# Antibody edits against a Boseongicola YCII-related protein

An arginine on one helix of the target, a YCII-related domain-containing protein from Boseongicola, meets both chains of the starting antibody Fv. All structures and binding outcomes here are computed, and none is measured.

Target: MTRMISIARIDPSKKREDWIAEHDAKFGQYATIAGAFAHPEDKNQIAVVMNVTDLDGLRAASRSADGDTFMRERGFIEQLDYFLEA

Starting antibody: VH: QVQLQQPGAELVKPGASVKLSCKASGYTFTDYRMHWVKQRPGRGLEWIGRIRTYDGNTKYNEKFKSKATLTVDKPSSTAYMQLSSLTSEDSAVYYCARNLGPIMAGVGYWGQGTTLTVSS VL: QAVVTQESALTTSPGETVTLTCRSSTGVDLRLIDVNWVQEKPDHLFTGLIGGTSNRIPGVPARFSGSLIGDKAALTITGAQTEDEAIYFCALSSFRRWVFGGGTKLTVL

Computed backbone of the complex, before any changes:
């Protein structure tokens, strides 16, 4: 298991109240969300900490047509950067 | 179903500017990024840059930062690339290409390309 | 500055399995970037095959697959067909930039 920080541009109007639980139901076999952080000035930016157990699986699932649709419907516009635990 | 329509050819004089168009159809234009790629005859492909159609944010290959300007017109679902101060080195085929999704950086759908000839 | 290296040419026969490879001169960890594969057929006809290293683009035949093998990215054509004769480019893509390989000319006899 390793930690990952993902930084993304989002549409907050599409964010669902249970979005962490939905993420973990969808992708949880590969990674679970450990925390989320708001940008202090840009409401269209979020940082998420994940516990990753299968990075290759996470990458494949998130890049699939089904994973793409899941994220777009929930306001995920673009991944801006990510970092892995050193 | 996803289609990116580009003019087939453009002929321009050295020192001029040109604005190449890429009209998208078959998908929601603002959901994806548009990339531009240069191919010279008998040579490889060079990435010029990309534009996020949602808000107009751009990233450029440093080599092209002073040469290319990327824009979009959302109502017409059209991406543009302007090339300035044209020289013979700018003669090439230019493609627009759409990315695959929010995370996936790669491009899957390509226009047919515009052949730009810079000649006196 | 990074150079992306591909085989310049490969020859295969209908029904055979062929693997094309792609690697970076900088030794970047390919697990951390996206590798794309595109096919160029005559008259500059580009078709995307694989995105995100292993994700087949909708409509692409199942005989095309993408993977990582050691320090290289690979495009495997399982049961090559005569219409697969083309030039295949890989691209290493990240948030900030893209670098294309020089392309592999695949001949199918």
């Amino acid at each position: 298991m390793t930690r990952m920080i993902s930084i993304a541009r989002i549409d907050p109007s599409k964010k669902r109240e249970d979005w962490i639980a939905e993420h973990d139901a969808k992708f949880g076999q590969y990674a679970t969300i450990a925390g989320a952080f708001a940008h202090p000035e840009d409401k269209n930016q979020i940082a998420v900490v994940m516990n990753v157990t299968d990075l290759d699986g996470l990458r494949a699932a998130s890049r699939s047509a089904d994973g793409d649709t899941f994220m777009r419907e929930r306001g995920f516009i673009e991944q801006l950067d990510y970092f892995l635990e050193a | 179903q996803v289609q990116l329509q580009q003019p087939g050819a453009e002929l321009v004089k050295p020192g001029a500017s040109v604005k190449l168009s890429c009209k998208a159809s078959g998908y929601t234009f603002t959901d994806y990024r548009m990339h531009w790629v240069k191919q010279r005859p008998g040579r490889g492909l060079e990435w010029i840059g990309r534009i996020r159609t949602y808000d107009g944010n751009t990233k450029y290959n440093e080599k092209f930062k002073s040469k290319a300007t990327l824009t979009v017109d959302k109502p017409s679902s059209t991406a543009y690339m302007q090339l300035s101060s044209l020289t013979s080195e700018d003669s090439a085929v230019y493609y627009c290409a759409r990315n695959l999704g929010p995370i996936m950086a790669g491009v899957g759908y390509w226009g047919q390309g515009t052949t730009l000839t810079v000649s006196s | 500055q990074a150079v992306v290296t591909q085989e310049s040419a490969l020859t295969t026969s209908p029904g055979e399995t062929v693997t094309l490879t792609c690697r970076s001169s900088t030794g970047v960890d390919l697990r951390l970037i996206d590798v794309n594969w595109v096919q160029e057929k005559p008259d500059h006809l580009f078709t995307g095959l694989i995105g995100g290293t292993s994700n087949r683009i909708p409509g692409v035949p199942a005989r095309f697959s993408g993977s990582l093998i050691g320090d290289k990215a690979a495009l495997t054509i399982t049961g090559a067909q005569t219409e697969d004769e083309a030039i295949y480019f890989c691209a290493l893509s990240s948030f900030r930039r893209w670098v294309f390989g020089g392309g592999t000319k695949l001949t199918v006899l």

Numbering runs sequentially along each chain, and antibody residues carry a VH or VL label. The arginine is Arg63, which shares a helical face with Arg59, Asp68, Met71 and Arg72. Beside it lie Phe76 and a strand running through Ile77, Glu78, Gln79 and Leu80. Each design is compared with the current lead, initially the starting antibody.

## Glutamate in place of VH Pro102

Glutamate in place of VH Pro102 is predicted to bind worse. The CDR-H3 proline packs against the target's Asp68, Arg72 and Phe76, and its backbone hydrogen-bonds to that of Gln79. The edited antibody cannot be placed reliably, perhaps because a carboxylate suits this partly nonpolar spot near Asp68 poorly.

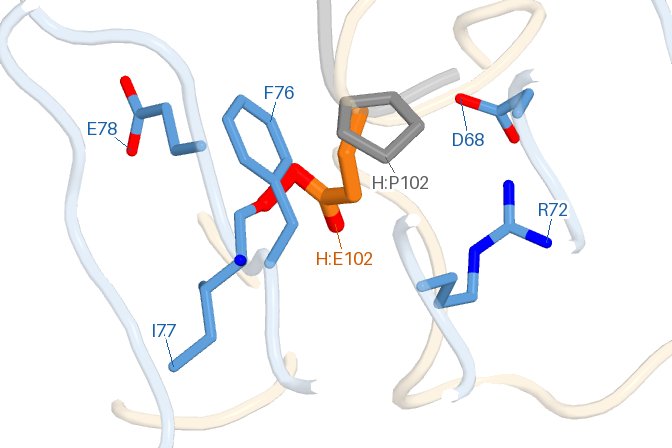
Glutamate (orange) in place of VH Pro102 (gray), with target residues including Asp68, Arg72 and Phe76 in blue. Each close-up shows one of several predicted models, with close polar atoms joined by dashes; a bond that most other predictions lack is treated as absent in the text.

## Valine in place of VL Leu32

Valine in place of VL Leu32 leaves predicted binding unchanged. Both CDR-L1 residues pack on the target's Leu84 and make a backbone hydrogen bond to Tyr82, so the shorter side chain seems sufficient. Elsewhere, VL Asn55 loses contact with Arg63.

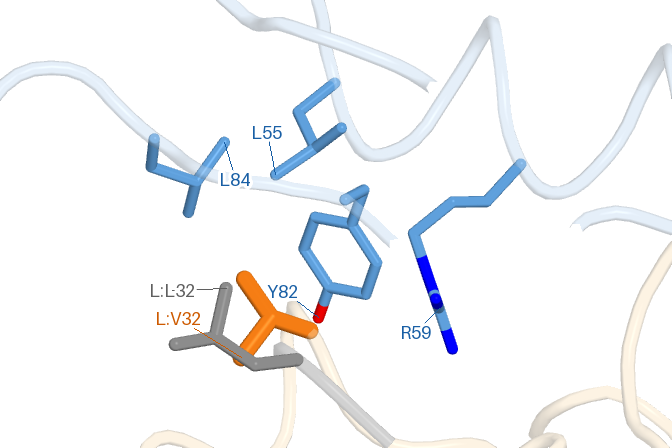
Valine in place of VL Leu32, near the target's Tyr82 and Leu84.

## Glutamate in place of VL Ile33

With glutamate in place of VL Ile33, the prediction holds level. Either residue hydrogen-bonds to the target's Arg59 through its backbone, and the added charge forms no salt bridge.

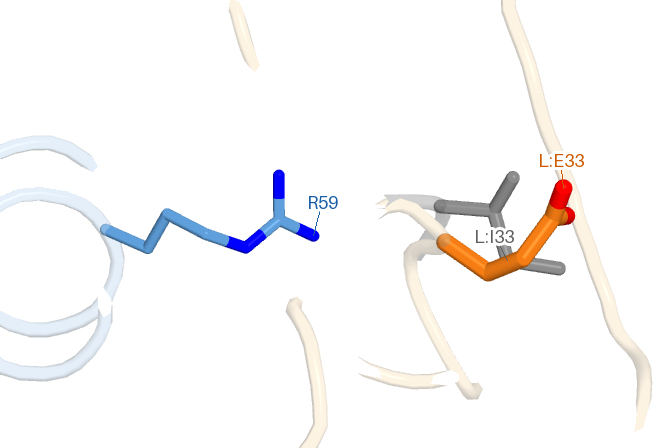
Glutamate in place of VL Ile33, beside the target's Arg59.

## Isoleucine in place of VL Asn55

Isoleucine in place of VL Asn55 brings no predicted change. This CDR-L2 position keeps its packing on the target's Arg63 and now reaches Ala60. VH Tyr32 also settles against Arg72 and VH Arg52 against Arg9, to no evident benefit.

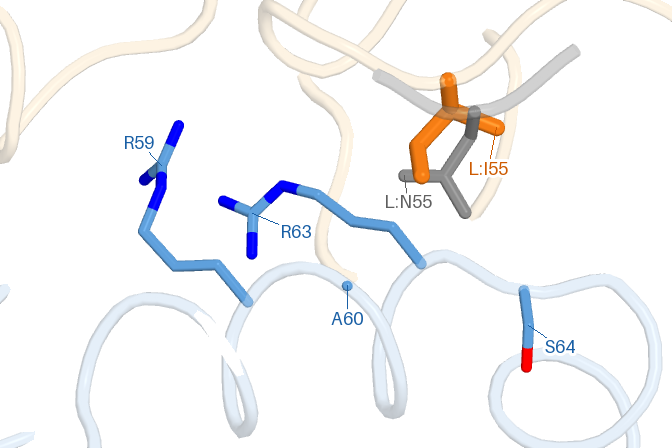
Isoleucine in place of VL Asn55, near the target's Ala60 and Arg63.

## Leucine in place of VH Met104

Leucine in place of VH Met104 is predicted to bind about as well as the current lead. The CDR-H3 methionine rests on the target's Arg63, whereas leucine only grazes it, and VH Asp31 gains packing on Arg72. Methionine's contact appears dispensable.

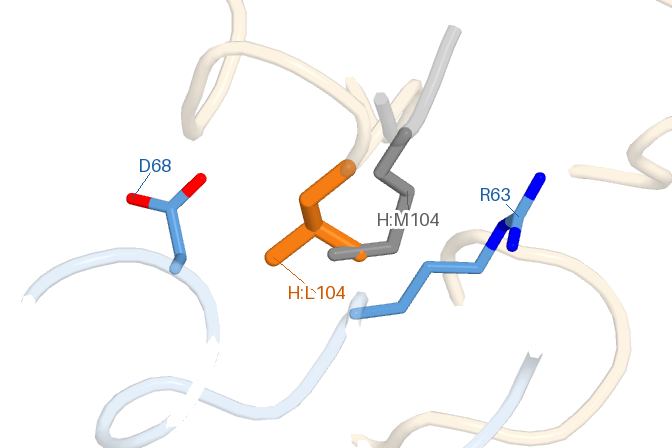
Leucine in place of VH Met104, near the target's Arg63 and Asp68.

## Serine in place of VL Asp34

Serine in place of VL Asp34 is a large predicted loss. The CDR-L1 aspartate forms salt bridges with the target's Arg59 and Arg63 and also packs on Arg63. With serine, no dependable binding arrangement emerges, suggesting that a neutral hydroxyl cannot replace the charge anchoring these arginines.

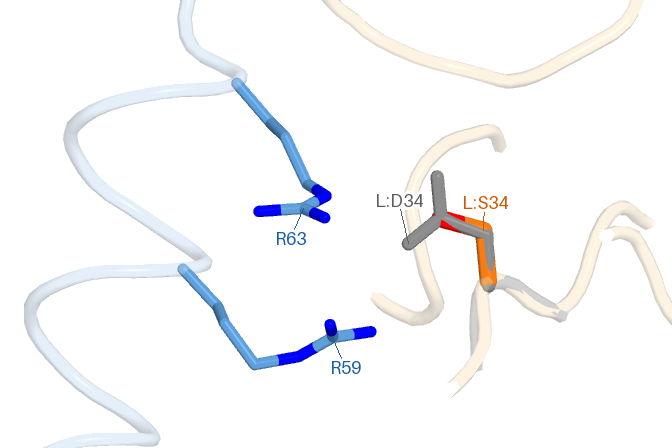
Serine in place of VL Asp34, laid onto the earlier design's pose beside the target's Arg59 and Arg63.

## Glutamate in place of VH Met104

Predicted binding stays level with glutamate in place of VH Met104. Despite its opposite charge, glutamate only brushes the target's Arg63, where methionine packs. VH Ala105 takes up contact with that arginine, and VH Tyr32 with Arg72.

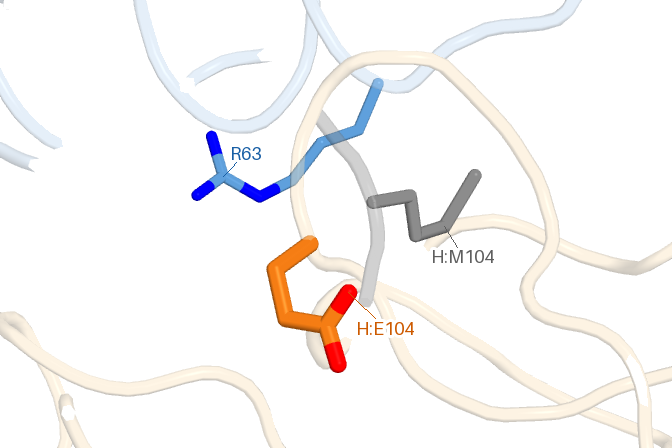
Glutamate in place of VH Met104, beside the target's Arg63.

## Glutamine in place of VH Arg50

Glutamine in place of VH Arg50 makes no predicted difference. The CDR-H2 arginine's salt bridge to the target's Glu78 disappears, and glutamine finds no lasting partner. VH Arg52 also loses its bridge to Glu78, but escapes the like charge of Arg9, which VH Thr30 and VH Tyr54 now engage. These shifts may offset one another.

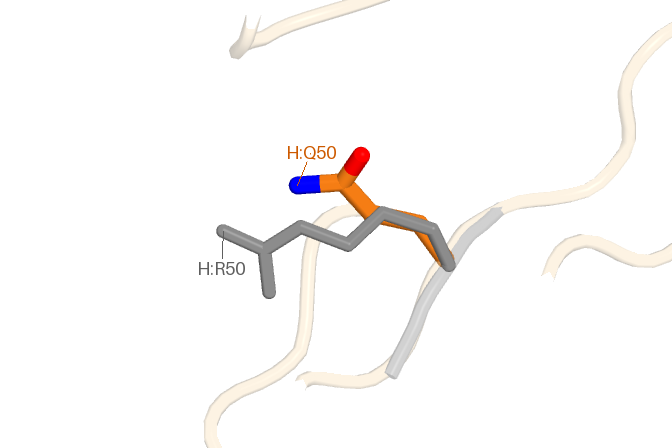
Glutamine in place of VH Arg50, with the old binder laid onto the new pose and no target residue close enough to draw.

## Glutamate in place of VH Tyr32

Glutamate in place of VH Tyr32 is neutral in the prediction. The CDR-H1 tyrosine only skims the target's Asp68 and Arg72. Glutamate forms a salt bridge with Arg72, but VH Asp31 loses its own, so the pairing simply moves along the loop.

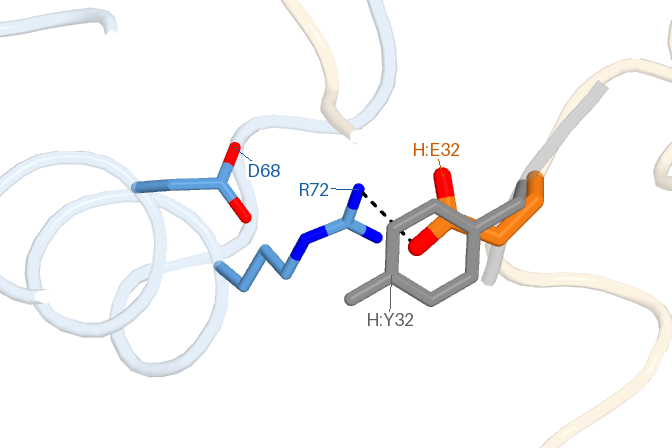
Glutamate in place of VH Tyr32, near the target's Asp68 and Arg72.

## Threonine in place of VH Gly101

Threonine in place of VH Gly101 yields neither a predicted gain nor a loss. It packs on the target's Asp68, which glycine hardly reaches, while VH Pro102 gives up that contact. New packing by VH Arg52 on Arg9 and VH Ile103 on Ser62 does not tip the balance.

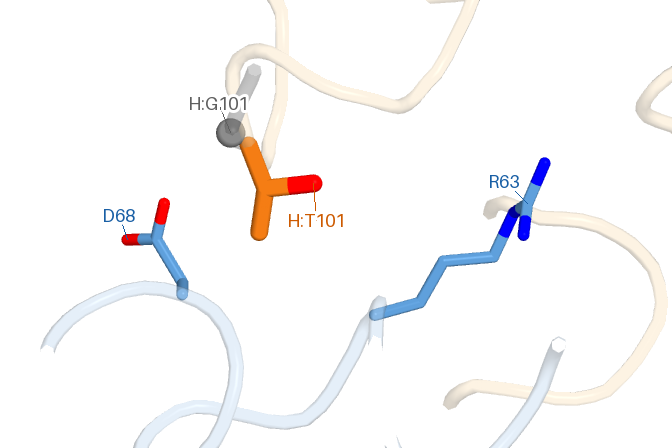
Threonine in place of VH Gly101, near the target's Arg63 and Asp68.

## Isoleucine in place of VL Phe95

Isoleucine in place of VL Phe95 is a predicted gain, and this design becomes the current lead. The CDR-L3 phenylalanine packs only on the target's Leu80, while isoleucine also meets Asp81 and Tyr82. A compact, branched side chain may fit this strand more closely than a flat ring. VH Tyr32 and VH Arg52 add packing on Arg72 and Arg9, respectively.

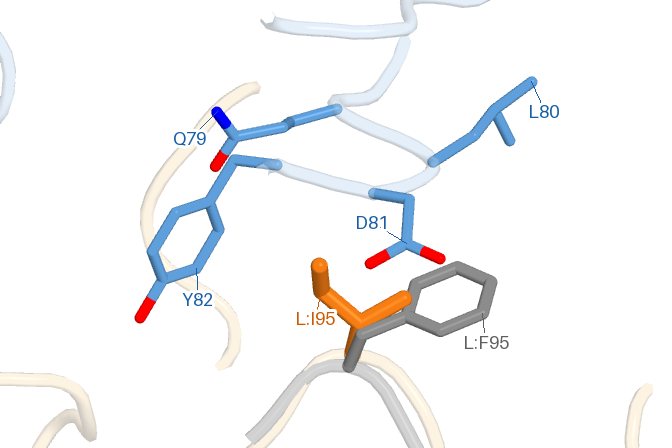
Isoleucine in place of VL Phe95, along the target's Leu80, Asp81 and Tyr82.

## Valine in place of VH Pro102

Valine in place of VH Pro102 is predicted to bind better and joins VL Ile95 in the current lead. It retains proline's packing on the target's Met71, Arg72 and Phe76 and the backbone pairing with Gln79, while extending to Ile77 and Glu78. Packing on Asp68 gives way to a backbone hydrogen bond, though VL Ile33 loses its bond to Arg59.

Valine has the backbone NH that proline lacks. So does glutamate, which suggests that a small nonpolar side chain also matters.

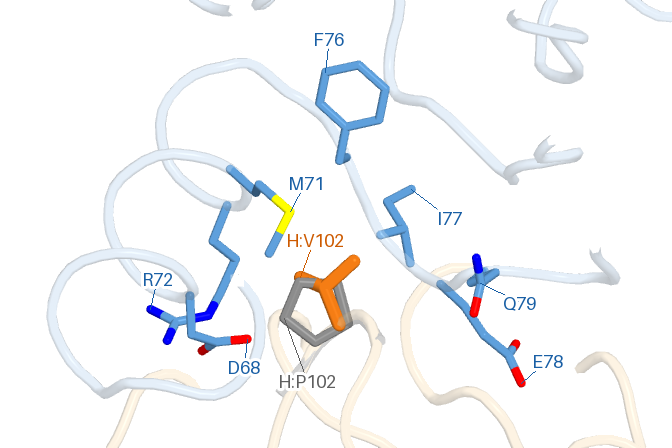
Valine in place of VH Pro102, among the target's Asp68, Arg72, Phe76, Ile77, Glu78 and Gln79.

## Histidine in place of VH Ile103

Histidine in place of VH Ile103 matches the current lead in predicted binding. It preserves isoleucine's packing on the target's Met71 and Gln79, adds Ser62 and Arg63, and makes a backbone hydrogen bond to Arg63. VH Val102 loses Met71, and the broader contact brings no net advantage.

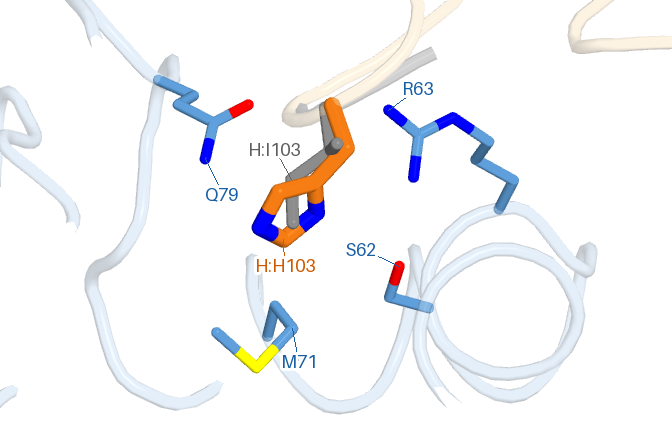
Histidine in place of VH Ile103, among the target's Ser62, Arg63, Met71 and Gln79.

## Aspartate in place of VH Tyr32

A predicted loss follows from aspartate in place of VH Tyr32. In the current lead, tyrosine both packs on and hydrogen-bonds to the target's Arg72, and aspartate trades this for a salt bridge. VH Met104 loses Arg63 and VL Ile95 loses Leu80, although VL hydrogen bonds to Arg59 and Ala60 appear. The earlier glutamate replaces a loosely engaged tyrosine, which may explain why only this edit carries a cost.

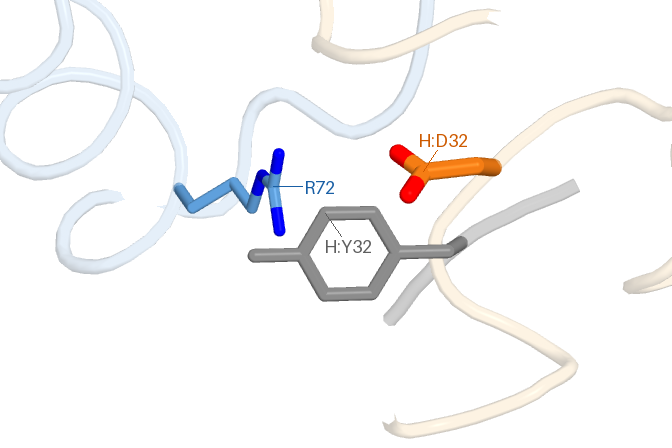
Aspartate in place of VH Tyr32, beside the target's Arg72.

## Alanine in place of VH Met104

Alanine in place of VH Met104 gives a large predicted gain and is carried forward. Like methionine, it packs on the target's Arg63. VH Ile103 now reaches Ser62, VH Asp31 meets Ile77, and the VH Thr30 backbone hydrogen-bonds to Arg9. VH Arg52 leaves both Arg9 and its Glu78 salt bridge, and VH Arg33 loses its packing on Glu78.

Since the bulkier leucine and glutamate are neutral in the starting antibody, a smaller side chain may let the loop settle. The contacts alone do not explain the size of the gain.

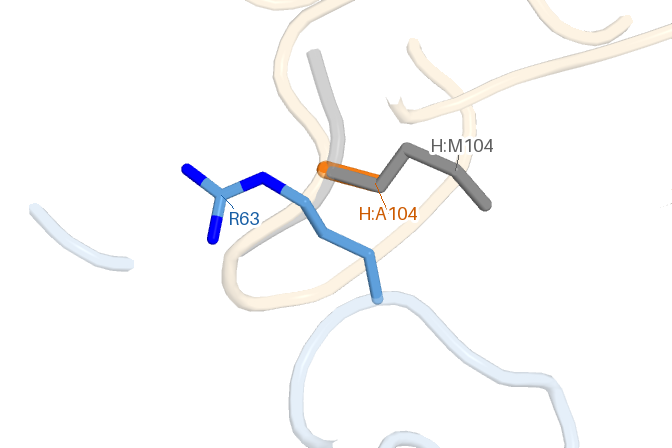
Alanine in place of VH Met104, beside the target's Arg63.

## The resulting antibody

The best design combines VL Ile95, VH Val102 and VH Ala104. It is predicted to bind far better than the starting antibody, with a confidently modelled interface.

Final sequence: VH: QVQLQQPGAELVKPGASVKLSCKASGYTFTDYRMHWVKQRPGRGLEWIGRIRTYDGNTKYNEKFKSKATLTVDKPSSTAYMQLSSLTSEDSAVYYCARNLGVIAAGVGYWGQGTTLTVSS VL: QAVVTQESALTTSPGETVTLTCRSSTGVDLRLIDVNWVQEKPDHLFTGLIGGTSNRIPGVPARFSGSLIGDKAALTITGAQTEDEAIYFCALSSIRRWVFGGGTKLTVL

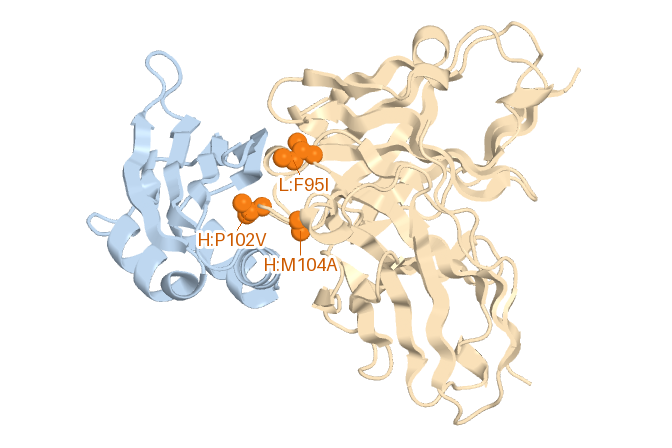
The whole final complex, with the target pale blue, the antibody pale orange and the changed side chains as orange spheres.

## What this target wants

The predictions favor a negative charge at VL 34, paired with the target's Arg59 and Arg63, and a compact CDR-H3 tip. That means valine at VH 102, hydrogen-bonding through its backbone to Asp68 and Gln79, isoleucine or histidine at VH 103, and alanine at VH 104. They also favor isoleucine at VL 95 along the Leu80 strand, and tyrosine at VH 32 once it engages Arg72.

They disfavor removing the charge at VL 34, or introducing glutamate at VH 102 or aspartate at VH 32. Although the site is rich in arginine, none of the added acidic residues improves predicted binding, and the gains all come from small or branched nonpolar side chains.